Client: The target is a DUF448 domain-containing protein from Thermodesulfobacterium: MVKKGHIPERTCVFCKKRAPKTDFFRFTNQKGNLVFDPEQKLEGRGAYLCKECFDKKDNLKVRAKLLRALRLNLSSDE

The starting nanobody, numbered sequentially, is: QVQLVESGGGLVRPGGSLRLSCAASGSTSNIGVMGWYRQAPGKQRELVARIYSDGYTDYADSVKGRFTISRDNAKNAVYLQMNSLKPEDTAVYYCNAIDLRDLKKRYWGQGTQVTVSS

The predicted pose of the binder on its target:
């Protein structure tokens, strides 16, 4: 008997909704750049948004939390 | 495209207070981090405090409990309330702003002198 696949849960970095990761939109940090990972296959630290927060990902409050979750260093020492 | 103008610096005795202000003008719609750095003579510029568009704040350990950063998003202004000032706080204080849609767009003010002396 084959058991149905388990889908790990994730937490939206903005609203804190918890759900299976297939309900979420993944972003990652690639060499200091925020990269959308729609297939959830890219290497490295991921940050997740639920659908509602993804629809407003251009809002600066959502963007700030996303960048901090991904350790995108906002230092001004450059 | 963005200009930052600091104000509020000056000479104050130890234990005194100052309030720094920084106003951003120009193409400010994507400015999502604003803050204060300081540089004393012969030293590297260091973070003092910054505030993100979601309200999250960072402080240098040396100023925690004494300094408070706040932001007026409608005015694109940031403020630094500096209490219990010490001679070691003497520096030029620079306002900084970062565009969150293009992280290469980073802006600095001209600096305002803060001097804490007996």
């Amino acid at each position: 008997m084959v058991k149905k696949g388990h889908i790990p849960e994730r937490t939206c970095v903005f609203c804190k909704k918890r759900a299976p990761k297939t309900d979420f939109f993944r972003f990652t940090n690639q060499k200091g750049n925020l990269v959308f990972d729609p297939e959830q296959k890219l290497e490295g630290r991921g940050a997740y948004l639920c659908k509602e927060c993804f629809d407003k990902k251009d809002n600066l409050k959502v963007r700030a939390k996303l960048l901090r979750a991904l350790r995108l260093n906002l230092s001004s020492d450059e | 495209q963005v200009q930052l103008v600091e104000s509020g610096g000056g000479l104050v005795r130890p234990g005194g207070s100052l309030r720094l202000s920084c106003a951003a003008s120009g193409s400010t719609s994507n400015i999502g981090v604003m803050g204060w750095y300081r540089q004393a003579p012969g030293k590297q510029r260091e973070l003092v405090a910054r505030i993100y568009s979601d309200g999250y704040t960072d402080y240098a350990d040396s100023v925690k409990g004494r300094f408070t950063i706040s932001r007026d998003n409608a005015k694109n202004a940031v403020y630094l309330q500096m209490n219990s000032l010490k001679p070691e706080d003497t520096a030029v204080y620079y306002c900084n702003a970062i565009d969150l849609r293009d992280l290469k767009k980073r802006y600095w003010g001209q600096g305002t002198q803060v001097t804490v002396s007996s």

Consultant: All structures and outcomes here are computed predictions, untested by experiment.

Client: How does Arg101→Leu in the binder's CDR3 affect binding?

Consultant: Predicted binding improves, so this design becomes the parent. Arginine forms a salt bridge with target Asp58 but sits near the positive target Arg63. Leucine packs against both, suggesting that relieving repulsion and adding packing outweigh the lost bridge.

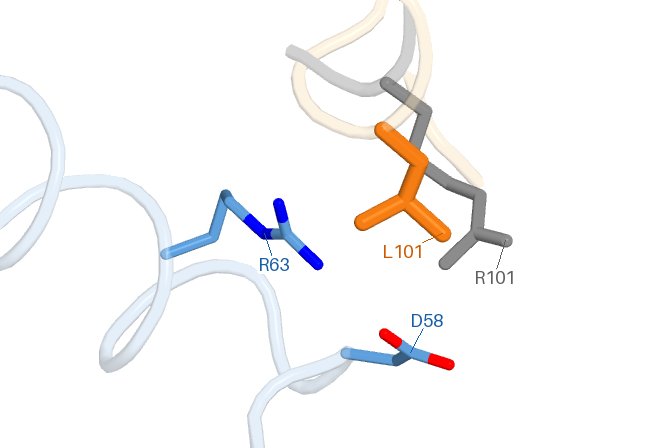
Arg101→Leu beside target Asp58 and Arg63, with the old side chain gray, the new one orange and target residues blue. Only one of the repeated predictions is pictured each time, with dashes for its possible hydrogen bonds; a bond that most other predictions lack is treated as absent in the text.

Client: Imagine the parent with only Leu103→Val, in CDR3. How does affinity compare?

Consultant: Predicted affinity is lower, so the parent stays. Leucine touches target Leu67 and Leu74, whereas the shorter valine reaches only Leu74, probably leaving this hydrophobic patch less covered. Binder Arg50 also loses a hydrogen bond to the target backbone, while binder Arg106 gains one.

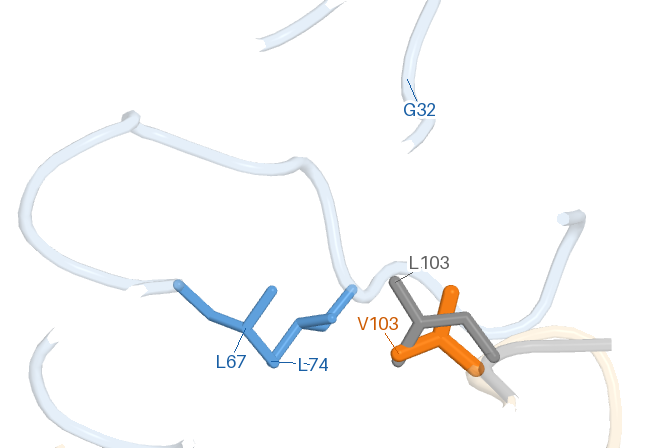
Leu103→Val near target Leu67 and Leu74.

Client: Might Ile98→Phe, in CDR3, bind more poorly?

Consultant: Yes, much poorer binding is expected, and we keep the parent. Isoleucine rests against target Leu74, and the ring may be too bulky there. The new complex cannot be modelled reliably, so that is only an inference.

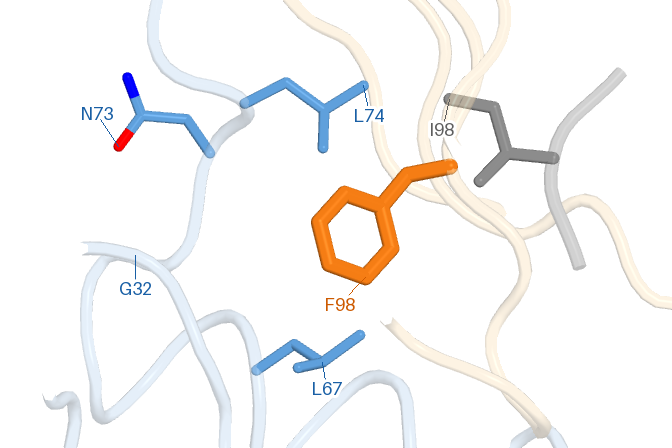
Ile98→Phe near target Leu67, Asn73 and Leu74.

Client: Do Leu103→Tyr and Arg106→Phe, both in CDR3, compromise binding?

Consultant: Yes, severely in the prediction, so both are dropped. In the parent, Leu103 covers target Leu67 and Leu74, and Arg106 hydrogen-bonds to the Leu74 backbone. Tyrosine may crowd the patch and phenylalanine cannot make that bond, but the placement is uncertain and neither can be singled out.

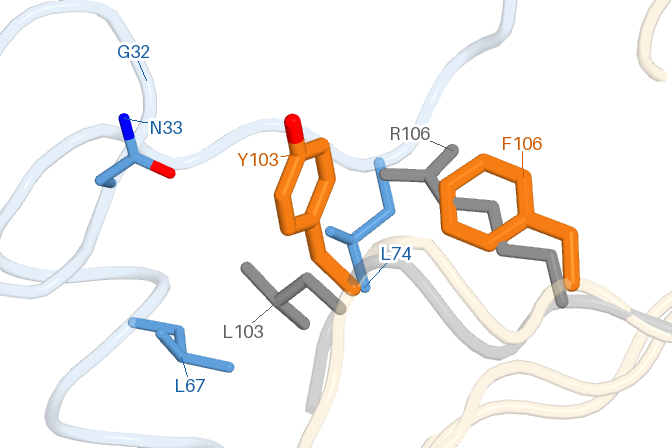
Leu103→Tyr and Arg106→Phe overlaid on the parent's pose, near target Leu67 and Leu74.

Client: Does Val33→Ile, in CDR1, improve binding?

Consultant: No, predicted binding is worse, and valine stays. It grazes target Leu74, while isoleucine grazes Asn73 instead. Binder Arg50 loses its hydrogen bond to the target's Leu74 backbone, which may account for the decline.

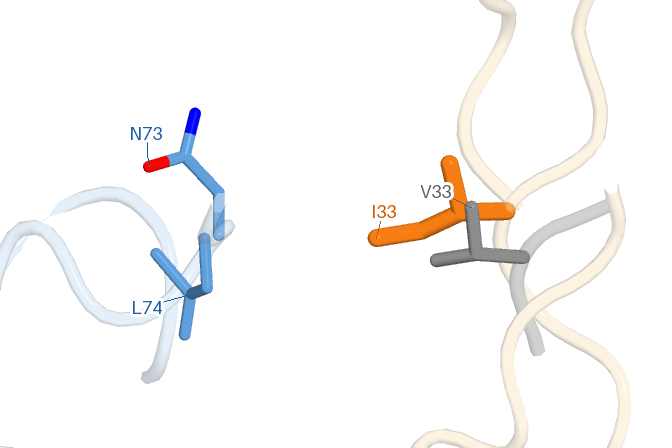
Val33→Ile near target Asn73 and Leu74.

Client: What is the effect of Ser53→Thr in CDR2 with Leu100→Tyr and Leu101→Glu in CDR3?

Consultant: Predicted binding suffers badly, so none is kept. The parent's Ser53 hydrogen-bonds to the backbone of target Leu60, Leu100 lies against target Arg63, Ala64 and Leu67, and Leu101 meets target Asp58 and Arg63. Added bulk, or glutamate's charge near that aspartate, could be responsible; no dependable structure emerges to decide.

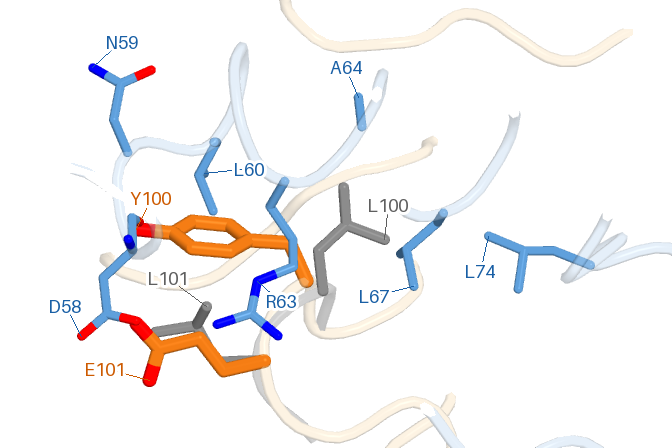
Leu100→Tyr and Leu101→Glu overlaid on the parent's pose, near target Asp58, Arg63, Ala64 and Leu67.

Client: Suppose the parent carries Tyr52→Leu in CDR2 and Arg106→Lys in CDR3. How does affinity compare?

Consultant: Predicted affinity is higher, making this the new parent. Leucine keeps tyrosine's contacts with target Arg68 and Leu74 but loses Ala64. Lysine shifts the backbone hydrogen bond from target Leu74 to Ser75 and packs against Ser76, while binder Tyr37 and Asn96 gain hydrogen bonds to this serine pair. A better-held target loop may explain the gain, though neither mutation is isolated.

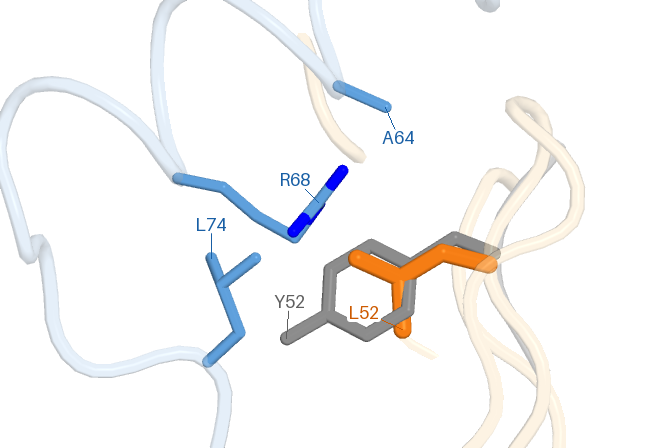
Tyr52→Leu near target Ala64, Arg68 and Leu74.

Client: Might Leu52→Trp weaken binding?

Consultant: No, predicted binding is similar, and the parent stands. Tryptophan adds target Ala64 to leucine's contacts, and binder Leu101 reaches target Leu60. However, binder Tyr37 and Asn96 lose hydrogen bonds to target Ser76, and binder Leu100 leaves target Arg63. Gains and losses appear to cancel.

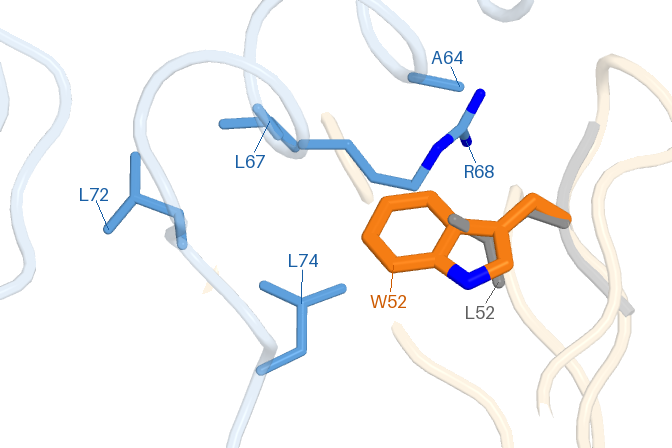
Leu52→Trp near target Ala64, Arg68 and Leu74.

Client: Do Ile31→Pro in CDR1 and Leu100→Arg in CDR3 compromise binding?

Consultant: Yes, the predicted loss is large, so both are discarded. Ile31 only brushes target Leu60, but proline could distort CDR1. Arginine would replace leucine's packing on the target helix with a positive charge near target Arg63. Both explanations are tentative, since the complex is poorly defined.

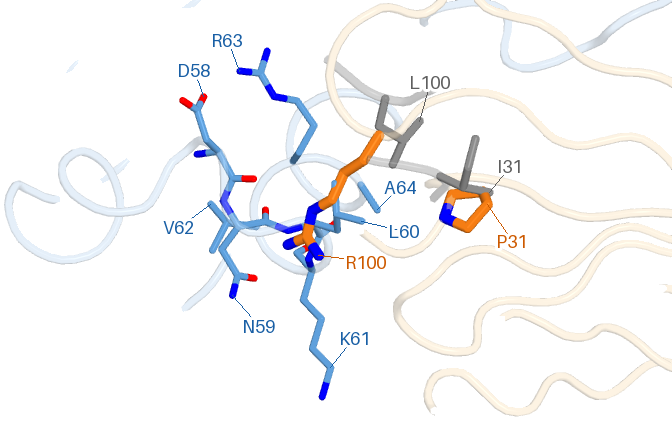
Ile31→Pro and Leu100→Arg overlaid on the parent's pose, near target Leu60, Arg63 and Ala64.

Client: Does Leu103→Phe improve binding?

Consultant: No, predicted binding is far worse, so leucine stays. In this parent it packs against target Leu74, while phenylalanine yields no trustworthy arrangement. With valine and tyrosine also appearing in poorer designs, size and shape seem to matter beyond hydrophobicity.

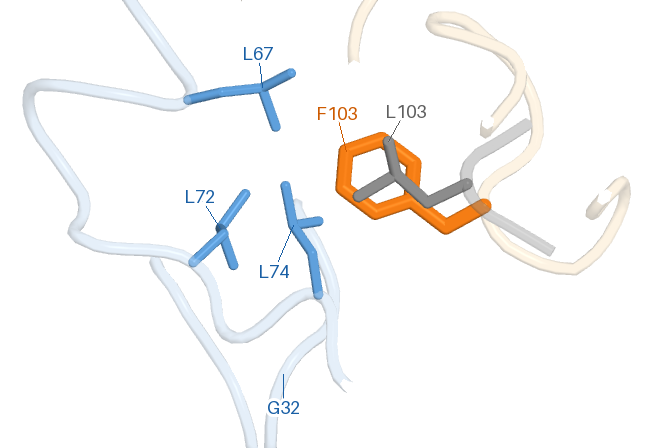
Leu103→Phe near target Leu67 and Leu74.

Client: How do Asn30→Gly in CDR1, with Leu52→Trp and Thr57→Ile in CDR2, affect binding?

Consultant: Predicted binding improves, and all three enter the parent. Tryptophan again adds target Ala64. Binder Leu101 reaches target Leu60, and the binder's Leu100 backbone hydrogen-bonds to target Arg63, although Tyr37 and Asn96 lose their bonds to the target's serine pair. Tryptophan alone is neutral, which points to the other mutations or the combination. Yet position 30 only skims target Leu60 and position 57 makes no lasting contact, before or after, so the contacts leave their role unexplained.

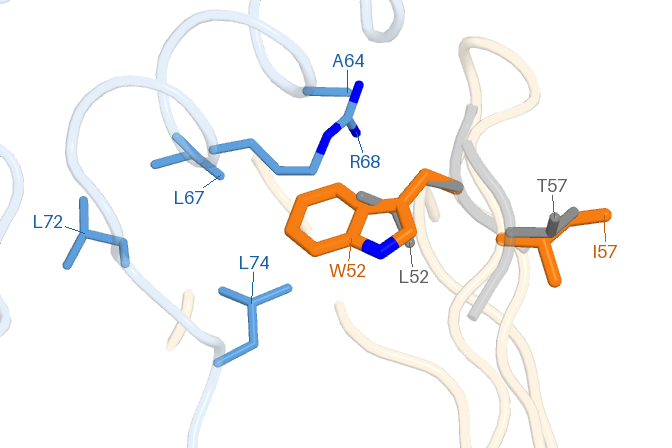
Leu52→Trp and Thr57→Ile, with target Ala64, Arg68 and Leu74.

Client: Imagine Gly30→Arg, plus Asp54→Arg and Tyr56→Met in CDR2. How does affinity compare?

Consultant: Predicted affinity is far lower, and the parent is retained. Gly30 hardly meets the target, but Asp54 forms salt bridges with target Lys65 and Arg68, and Tyr56 packs against Arg68. Reversing the charge beside this basic helix is a plausible cause, unconfirmed with simultaneous mutations and no reliable structure.

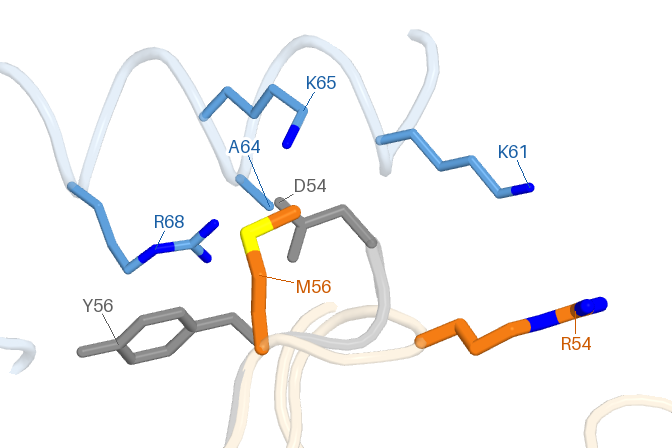
Asp54→Arg and Tyr56→Met overlaid on the parent's pose, near target Lys61, Lys65 and Arg68.

Client: Might Asp54→Thr with Leu101→Tyr bind more poorly?

Consultant: Yes, far poorer binding is expected, so neither carries forward. Uncharged threonine cannot replace aspartate's salt bridges, and tyrosine may not fit where leucine meets target Asp58, Leu60 and Arg63. The binder's position is uncertain, and either could be responsible.

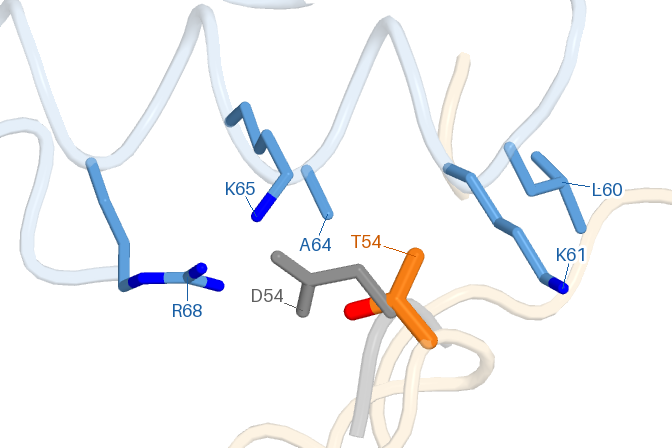
Asp54→Thr near target Lys61, Lys65 and Arg68.

Client: Does Val33→Ile compromise binding in the current parent?

Consultant: No, it matches the parent in the prediction and is not adopted. Isoleucine now packs against target Leu74, which valine only grazes, and binder Asn96 regains its hydrogen bond to target Ser76, without a clear benefit. Given its earlier cost, this mutation's effect seems to depend on the surrounding sequence.

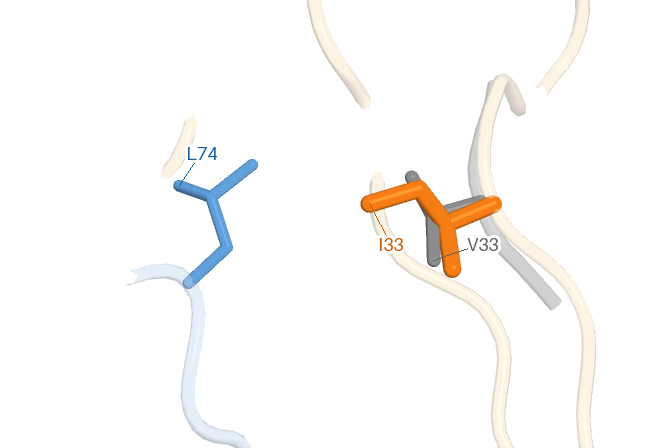
Val33→Ile beside target Leu74.

Client: Does Val33→Ile improve binding alongside Asp58→Glu in the binder's CDR2 and Lys104→Arg in CDR3?

Consultant: No, the prediction is roughly neutral, and the parent remains. Isoleucine only brushes target Leu74, and binder Asn96 again bonds to target Ser76. Binder positions 58 and 104 keep their charges and have no persistent target contact either way, consistent with little change.

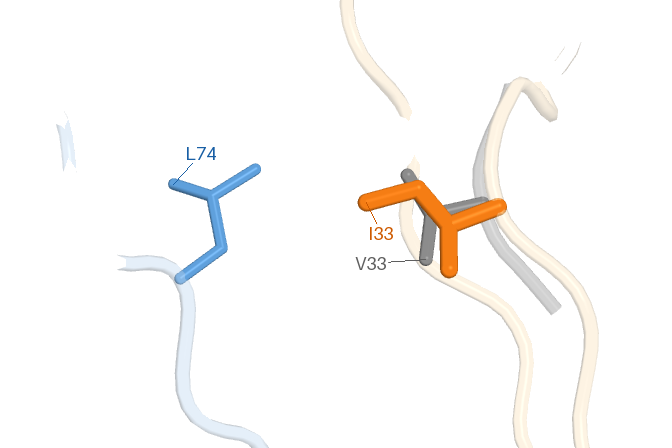
Val33→Ile near target Leu74.

Client: What is the effect of Ser53→Leu with Tyr56→Met?

Consultant: Predicted binding suffers greatly, so both are dropped. Leucine still touches target Leu60 but lacks serine's hydroxyl for the backbone hydrogen bond. Methionine keeps tyrosine's contact with target Arg68, yet binder Asp54 loses its salt bridge to that arginine and its packing on target Lys65. Binder Asp58 pairs with Arg68 instead, apparently without compensating. The mutations' separate contributions are unknown.

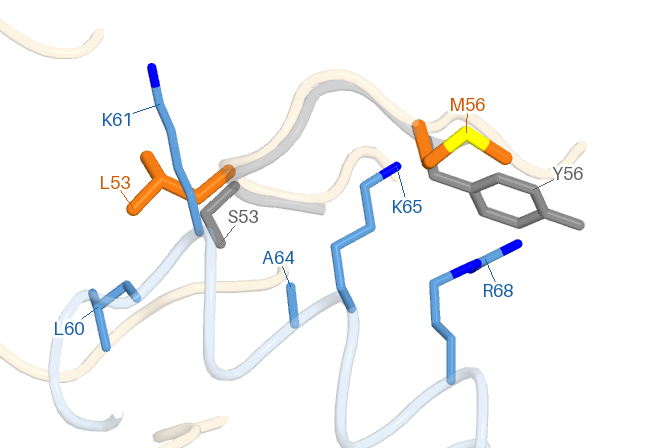
Ser53→Leu and Tyr56→Met near target Leu60, Lys65 and Arg68.

Client: Which design is best overall?

Consultant: The current parent, with Asn30→Gly, Tyr52→Trp, Thr57→Ile, Arg101→Leu and Arg106→Lys. It is predicted to bind far better than the start, with a confidently modelled interface: QVQLVESGGGLVRPGGSLRLSCAASGSTSGIGVMGWYRQAPGKQRELVARIWSDGYIDYADSVKGRFTISRDNAKNAVYLQMNSLKPEDTAVYYCNAIDLLDLKKKYWGQGTQVTVSS

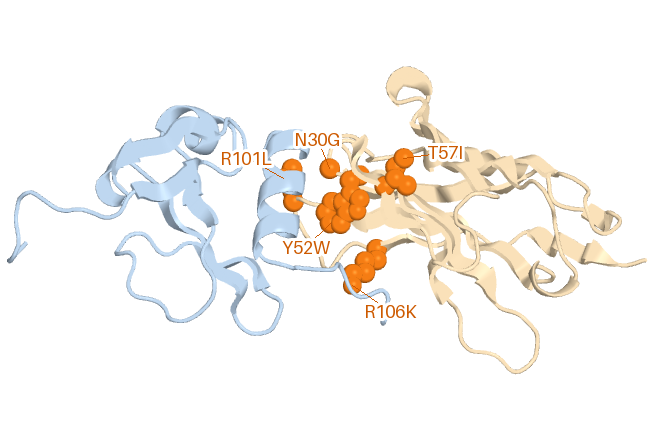
The final complex, with the target pale blue, the binder pale orange and side chains differing from the start as orange spheres.

Client: What does this target want from a binder?

Consultant: The predictions favor aliphatic CDR3 side chains against the target's helix and adjoining loops: Ile98 on target Leu74, Leu100 on Ala64 and Leu67, Leu101 on Asp58, Leu60 and Arg63, and Leu103 on Leu67 and Leu74.

In CDR2, they favor a small hydrogen-bond donor at 53 for the target's Leu60 backbone, a negative charge at 54 for target Lys65 and Arg68, and Tyr56 against Arg68, though these preferences rest on combined mutations. Position 52 accepts leucine or tryptophan. Binder Lys106 holds the target's Ser75 backbone, with framework Tyr37 and Trp108 against target Ser76.

They argue against aromatic rings at 98 and 103, shortening Leu103, and positive charge near target Arg63. Less directly, they disfavor tyrosine at 100 or 101 and giving up the polar anchors at 53 and 54.